A protein surface that mixes greasy and polar groups poses a double problem: a binder must cover the hydrocarbon closely while replacing the hydrogen bonds to water that buried polar groups give up. The site here, on a fimbrial protein from Caballeronia, was such a patchwork of strands and loops, and the binder was a nanobody. All structures and effects came from computer prediction, and none was confirmed by experiment.

Target sequence: MTAVSMLLGAQAALASSQATFSFYGTILPPSCIPNPATLPQVVTLSTVAVTDFTGATSGAKAFVIELSGCQPQTSLAMSVSGTTDTLPTVLKNLNGSAAQVGVQLLLASRPGATTGTPIPINGDAVALGTSGPTGTMIIPLVAQYYRLGALSAGTVGVTATVTFTYD

Starting nanobody: QVQLQESGGGLVQAGGSLRLSCAASGSTFRFLNMGWYRQAPGKEREFVAGIYIDGDTEYADSVKGRFTISRDNDTVYLQMNSLKPEDTAVYYCAAAGVGGSWDDSSLYYWGQGTQVTVSS

In silico complex, binder last:
């Protein structure tokens, strides 16, 4: 371990606010492909203090997934799988040290918005609407911390798989 | 697929009220932003009101304060109060995809329309 391995002191200062996503897609013919340039392998949430939770959530981060090569004007749906905590919309903090906190994904109301509708984990696919006339779609999303109880400081890391299907 | 059916149109005197409904069938549409549009004779179709999946609303300036859009799991409503003769039009319900635009090119599902006529 080098000093670059973040000597735990420095990492403890940074460690309270990271969510890690991996994205895996299954695209039916014709191919509708997530654009790898805009599909983040890691979505990093801001560092938040325990006192920043004025309600159940904090640290909302907007991001998008772009799809291209889709059949034009065709209905799409998205499902999210992963390990849940006590709520079916909250991914469990399996890769972090903070207690009583997980990560919630929302379908955002619009690109750039930090509000939206919580996506069920391991649940029914959510409707996205139809692809555009050129076979594209921008999927606006939010990742945020969700407090489940007596929150402890520490790191947060979750993994989720996102699957796209024609509806 | 989502199919949309409007209802609640009709004839009303100026100053009156109507409530339009748009029932959706098919897949769960609670993840789609929804809007109302209208087209008067000889005019282009125009945006009236929109409601996002998080409940935020937008209104055309001409209807602010008089119209209220709302939604439940499979229905979108437009409460129209203080109606004026210039509100006379065919009203359409439409679903927008996740792109966040109310332009016609961003709309994917349309209803057949319901006539609203406001007499003076």
């Amino acid at each position: 371990m080098t000093a670059v391995s973040m000597l735990l002191g420095a990492q403890a200062a940074l460690a309270s606010s990271q969510a890690t996503f991996s994205f895996y897609g299954t695209i039916l013919p014709p191919s509708c492909i997530p654009n790898p340039a805009t599909l983040p392998q890691v979505v990093t949430l801001s560092t938040v203090a325990v006192t920043d939770f004025t309600g159940a959530t904090s640290g909302a981060k907007a991001f998008v997934i772009e799809l291209s090569g889709c059949q034009p004007q065709t209905s799409l749906a998205m499902s999210v799988s992963g390990t849940t905590d006590t709520l079916p919309t909250v991914l469990k903090n399996l890769n972090g040290s903070a207690a009583q906190v997980g990560v919630q994904l929302l379908l955002a109301s619009r690109p750039g918005a930090t509000t939206g509708t919580p996506i069920p984990i391991n649940g029914d696919a959510v409707a996205l609407g139809t692809s555009g006339p050129t076979g594209t779609m921008i999927i606006p999303l939010v990742a945020q911390y969700y407090r489940l109880g007596a929150l402890s400081a520490g790191t947060v890391g979750v993994t989720a798989t996102v699957t796209f299907t024609y509806d | 697929q989502v199919q949309l059916q409007e209802s609640g149109g009709g004839l009303v005197q100026a100053g009156g009220s109507l409530r339009l409904s748009c029932a959706a069938s098919g897949s769960t549409f609670r993840f789609l932003n929804m809007g109302w549009y209208r087209q008067a004779p000889g005019k282009e179709r125009e945006f009236v009101a929109g409601i996002y999946i998080d409940g935020d609303t937008e209104y055309a300036d001409s209807v602010k304060g008089r119209f209220t859009i709302s939604r439940d799991n499979d229905t979108v409503y437009l409460q129209m109060n203080s109606l004026k003769p210039e509100d006379t039009a065919v009203y359409y319900c439409a679903a927008a995809g996740v792109g966040g635009s109310w332009d016609d090119s961003s709309l994917y599902y349309w209803g057949q329309g319901t006539q609203v006529t406001v007499s003076s």

Residues are numbered sequentially along each chain, not by an antibody scheme. At the start, the nanobody's CDR1 loop laid F31 against target L107, T117 and V126. CDR2 gathered around target S109 and R110, while CDR3 set V98 among hydrophobic side chains and reached toward target T130. Each trial altered the reference, meaning the best design so far.

Trial 1 combined R30N, L107I and Y108D in the nanobody, and computed binding went up. In CDR3, Y108 had rested on target T130, S131 and G132, whereas D108 lay against G129 and hydrogen-bonded to the side chain and backbone of T130. In CDR1, the backbone of N30 gained a bond to target T117, and F31 extended its reach to P118 and I119. Binder position 107 made no steady contact either way. The new hydrogen bonds plausibly helped, though no substitution was isolated, and all three entered the reference.

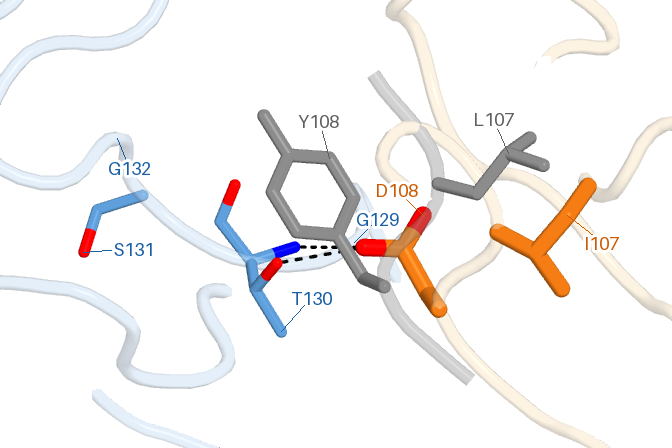
Y108D and L107I near target G129, T130, S131 and G132, with old side chains gray, new ones orange and target residues blue. Dashes in these pictures mark polar contacts in a single prediction; the text follows the consensus of the predictions, so the two can differ.

In trial 2, I53A with G97D was predicted to weaken binding greatly. I53 in CDR2 had packed against target S109 and G116, and G97 in CDR3 had grazed L128 and G129. The variant could not be placed with confidence, so its contacts were unknown. Alanine may have left a gap, or aspartate may have brought charge into a tight space.

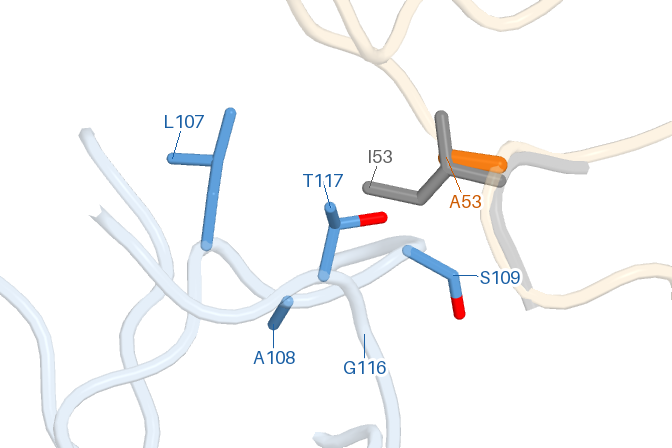
I53A, laid onto the earlier pose, beside target L107, S109 and G116.

Trial 3 paired N33L with D56Y, for a large predicted loss. N33 in CDR1 had hydrogen-bonded to the backbone of target S109, and D56 in CDR2 had formed a salt bridge with R110. No reliable complex emerged, perhaps because leucine cannot make that bond and tyrosine lacks the negative charge.

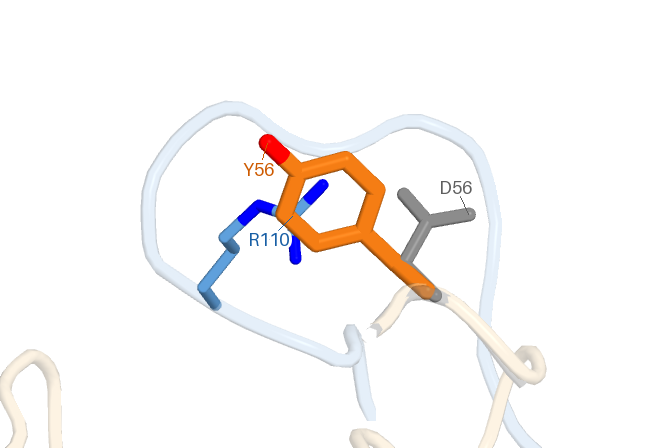
D56Y, laid onto the earlier pose, beside target R110.

With D54E and G97T in trial 4, predicted affinity fell. D54 in CDR2 had hydrogen-bonded to target S109 and T115. The longer glutamate kept the S109 bond but exchanged T115 for a salt bridge with R110, while T97 packed on target L128. The pose shifted: binder F29 and G99 found new contacts, but F31 lost target P118 and I119, and I53 lost G116. The added contacts apparently did not repay the disturbance.

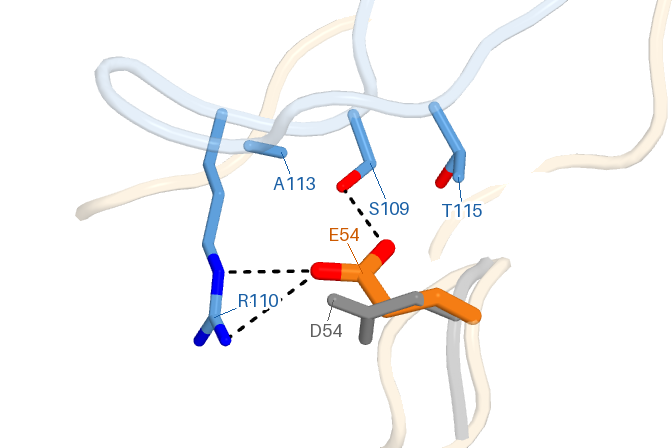
D54E near target S109, R110 and T115, with the old binder laid onto the new pose.

Trial 5, D56I with Y109N, sent computed binding sharply down and left the docking uncertain. Isoleucine could not maintain the salt bridge to target R110, a plausible cause. However, Y109 in CDR3 had brushed target S75, G129 and D167, and losing its ring may also have mattered.

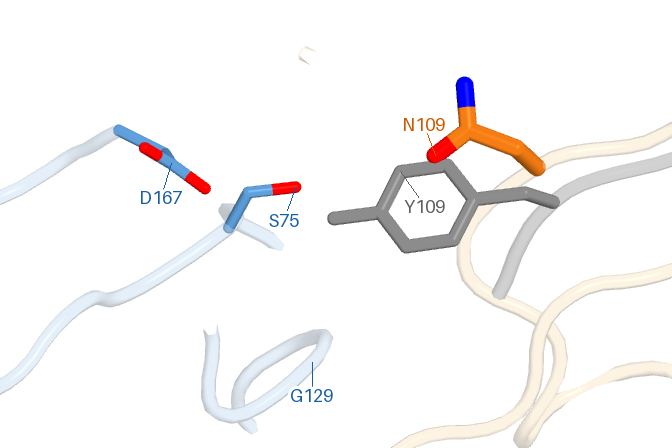
Y109N beside target S75, G129 and D167.

F31L, D54N and Y109D, in trial 6, were predicted to destabilize the complex severely. F31 had covered target L107, V126 and the stretch from T117 to P120. The variant had a smaller side chain there, no charge facing target S109 and T115, and a new acid at a position near target D167. Without a dependable structure, these effects could not be separated.

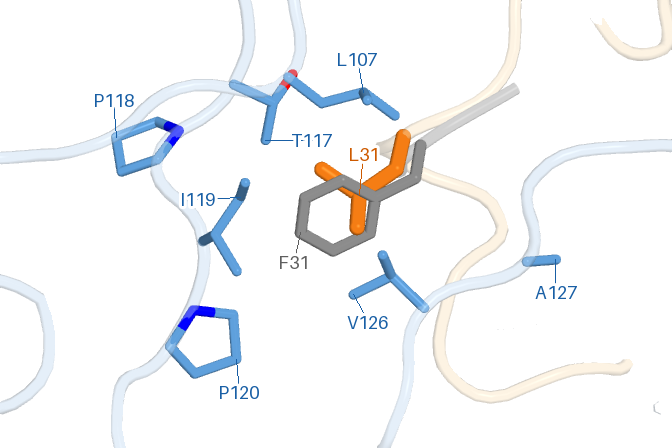
F31L, laid onto the earlier pose, among target L107, T117 to P120 and V126.

Trial 7 made F31L alone, and predicted affinity fell steeply. No convincing pose remained, so this substitution was enough to account for the previous loss. Leucine is hydrophobic too, but the broad patch between target L107 and V126 probably needed the larger, flatter phenyl ring.

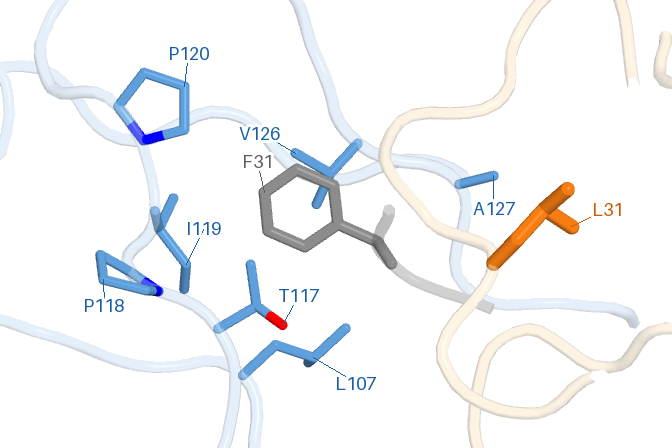
F31L alone, laid onto the earlier pose, facing target L107, P118, I119 and V126.

Trial 8 brought together F31M, L32S and G97S, and the result was a heavy predicted loss, with no trustworthy binding mode. A flexible methionine may have been another poor substitute for the ring. The serines also altered light contacts, those of L32 with target A127 and G97 with L128 and G129, so the cause stayed ambiguous.

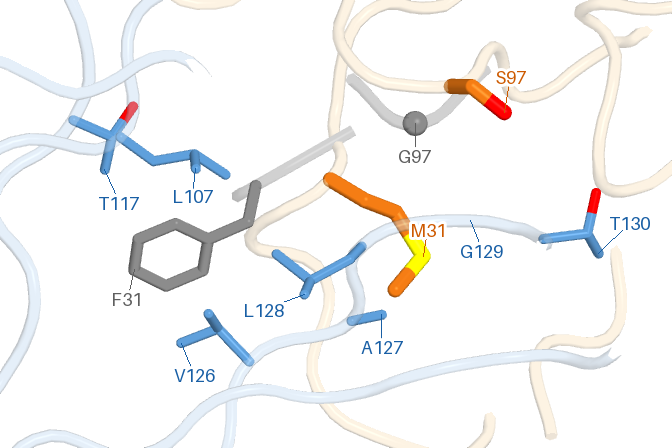
F31M and G97S, laid onto the earlier pose, near target L107, V126, L128 and G129.

In trial 9, I53Y was predicted to weaken binding drastically. Isoleucine had fitted against target S109 and G116, but the tyrosine variant found no clear position on the target. A long, rigid ring was probably the wrong shape for that space.

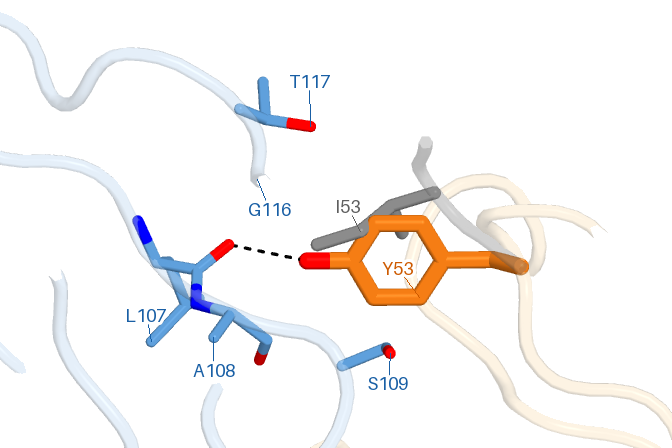
I53Y beside target L107, S109 and G116.

Computed binding under N33G, I53R and G99V, in trial 10, dropped far below the reference. Glycine removed the amide that had bonded to the backbone of target S109, arginine replaced a compact hydrophobe with a long cation, and valine added bulk where CDR3 had skimmed target P111. Any of these might explain why the complex could not be modelled reliably.

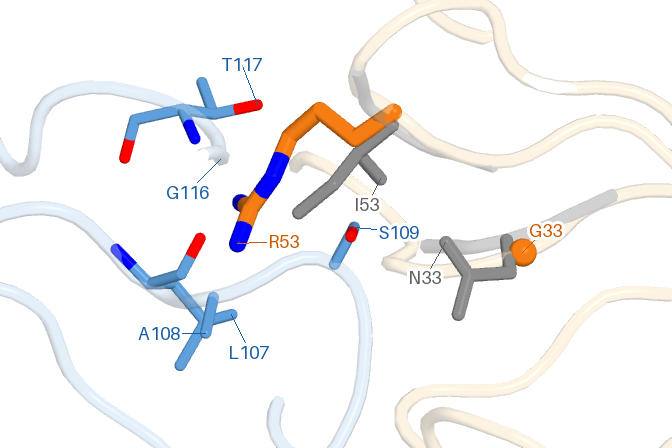
I53R and N33G, laid onto the earlier pose, near target L107, S109 and G116.

Trial 11 made S27T, which left predicted affinity essentially unchanged. Neither side chain at this CDR1 position touched the target steadily, so the extra methyl group had little to act on. The reference kept serine.

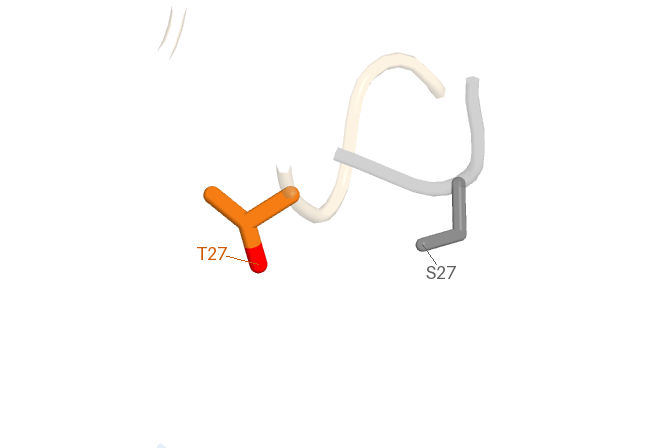
S27T, with the old binder laid onto the new pose and no target residue close enough to draw.

V98Y, in trial 12, was predicted to destabilize the complex greatly. V98 had nestled among target L107, L128, M137 and P140, with a backbone-to-backbone hydrogen bond to L128. The variant had no credible pose, suggesting too little room for tyrosine.

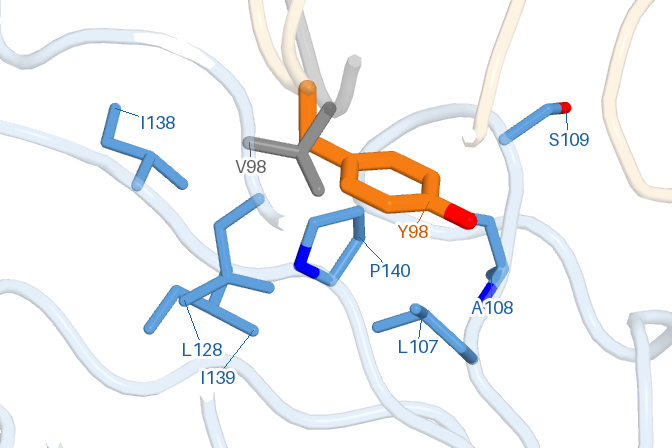
V98Y among target L107, L128 and P140.

Trial 13 combined F31G, V98I and D108L, giving a large predicted loss and no well-defined complex. It removed the CDR1 ring, enlarged residue 98 and gave up the carboxylate that had bonded to target T130. Given the F31L result, losing the ring may have sufficed, so little was learned about the other substitutions.

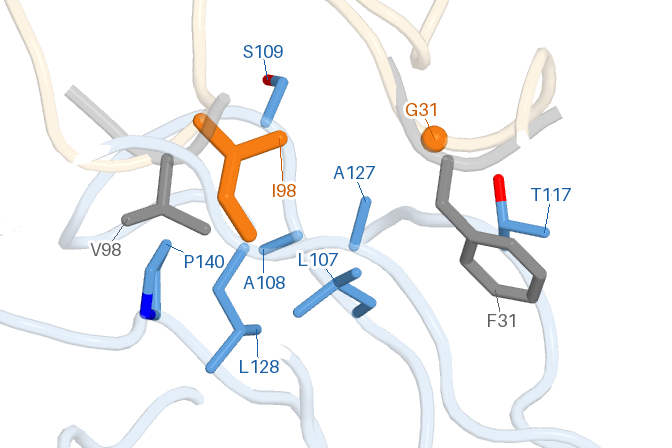
V98I and F31G near target L107, T117, L128 and P140.

Trial 14 joined S27T to S105G and was predicted to strengthen binding. Neither position made steady contact before or after. Binder V98, however, gained target S109 and left L128 and M137, giving up its backbone bond. These contacts did not readily explain the gain. Since S27T alone had been neutral, glycine may have let CDR3 settle differently, by itself or together with the threonine. Both were carried forward.

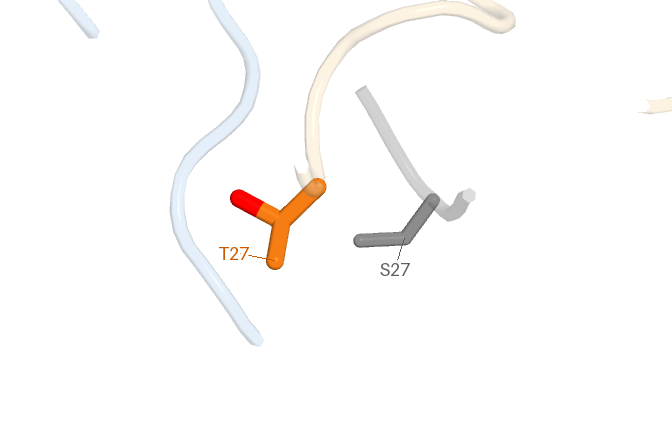
S27T, with no target residue near enough to be drawn.

In trial 15, V98S produced a large predicted gain and became the reference. Valine had packed on target L107, A108, S109 and P140. Serine kept the S109 contact and hydrogen-bonded to the backbone of A108. Elsewhere, binder Y109 settled onto target G129 and T130, while I53 lost G116. Despite its greasy neighbors, this cramped position seemed better served by a small side chain able to satisfy a backbone polar group.

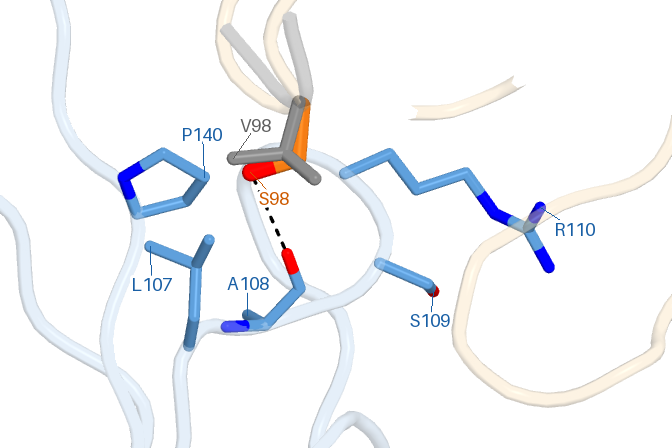
V98S beside target L107, A108, S109 and P140.

With Y52E in trial 16, computed binding went down steeply. The CDR2 tyrosine had lain against target S109 and R110, and its replacement left the pose unresolved. Glutamate might seem a natural partner for arginine, but it probably could not replace the ring's packing, and it added charge near binder D54 and D56.

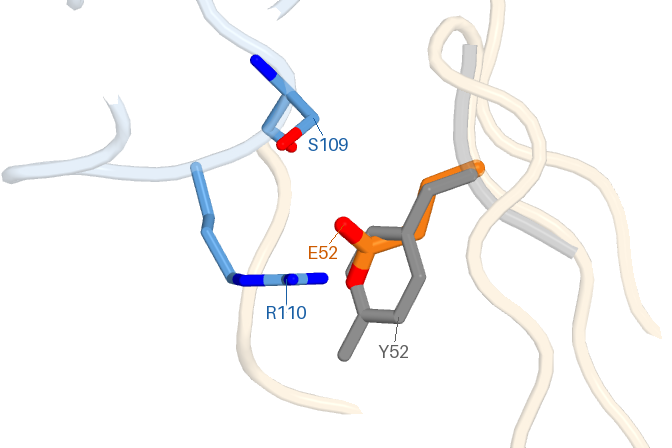
Y52E, laid onto the earlier pose, beside target S109 and R110.

The best design overall was that of trial 15, carrying S27T, R30N, V98S, S105G, L107I and Y108D. Its interface was modelled with confidence, and its predicted binding was far stronger than at the start.

Final nanobody: QVQLQESGGGLVQAGGSLRLSCAASGTTFNFLNMGWYRQAPGKEREFVAGIYIDGDTEYADSVKGRFTISRDNDTVYLQMNSLKPEDTAVYYCAAAGSGGSWDDGSIDYWGQGTQVTVSS

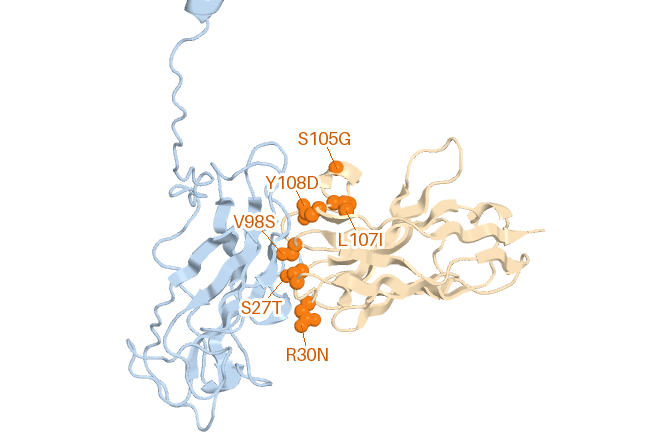
The final complex, with the target pale blue, the binder pale orange and side chains that differ from the start as orange spheres.

The predictions favored a binder with phenylalanine at 31 over target L107, T117 to I119 and V126, tyrosine at 52 against target S109 and R110, a compact hydrophobe at 53, and a small hydroxyl at 98 bonding to the backbone of target A108. Around these lay polar contacts tested only in combinations: binder N33 to the S109 backbone, D54 to S109 and T115, D56 to R110, and D108 to T130, with binder Y109 alongside, bonded to target S75. The changes to avoid, by these predictions, were replacing the rings at 31 and 52, putting a bulky ring at 53 or 98 and, less certainly, disturbing the polar contacts or adding a side chain at G97.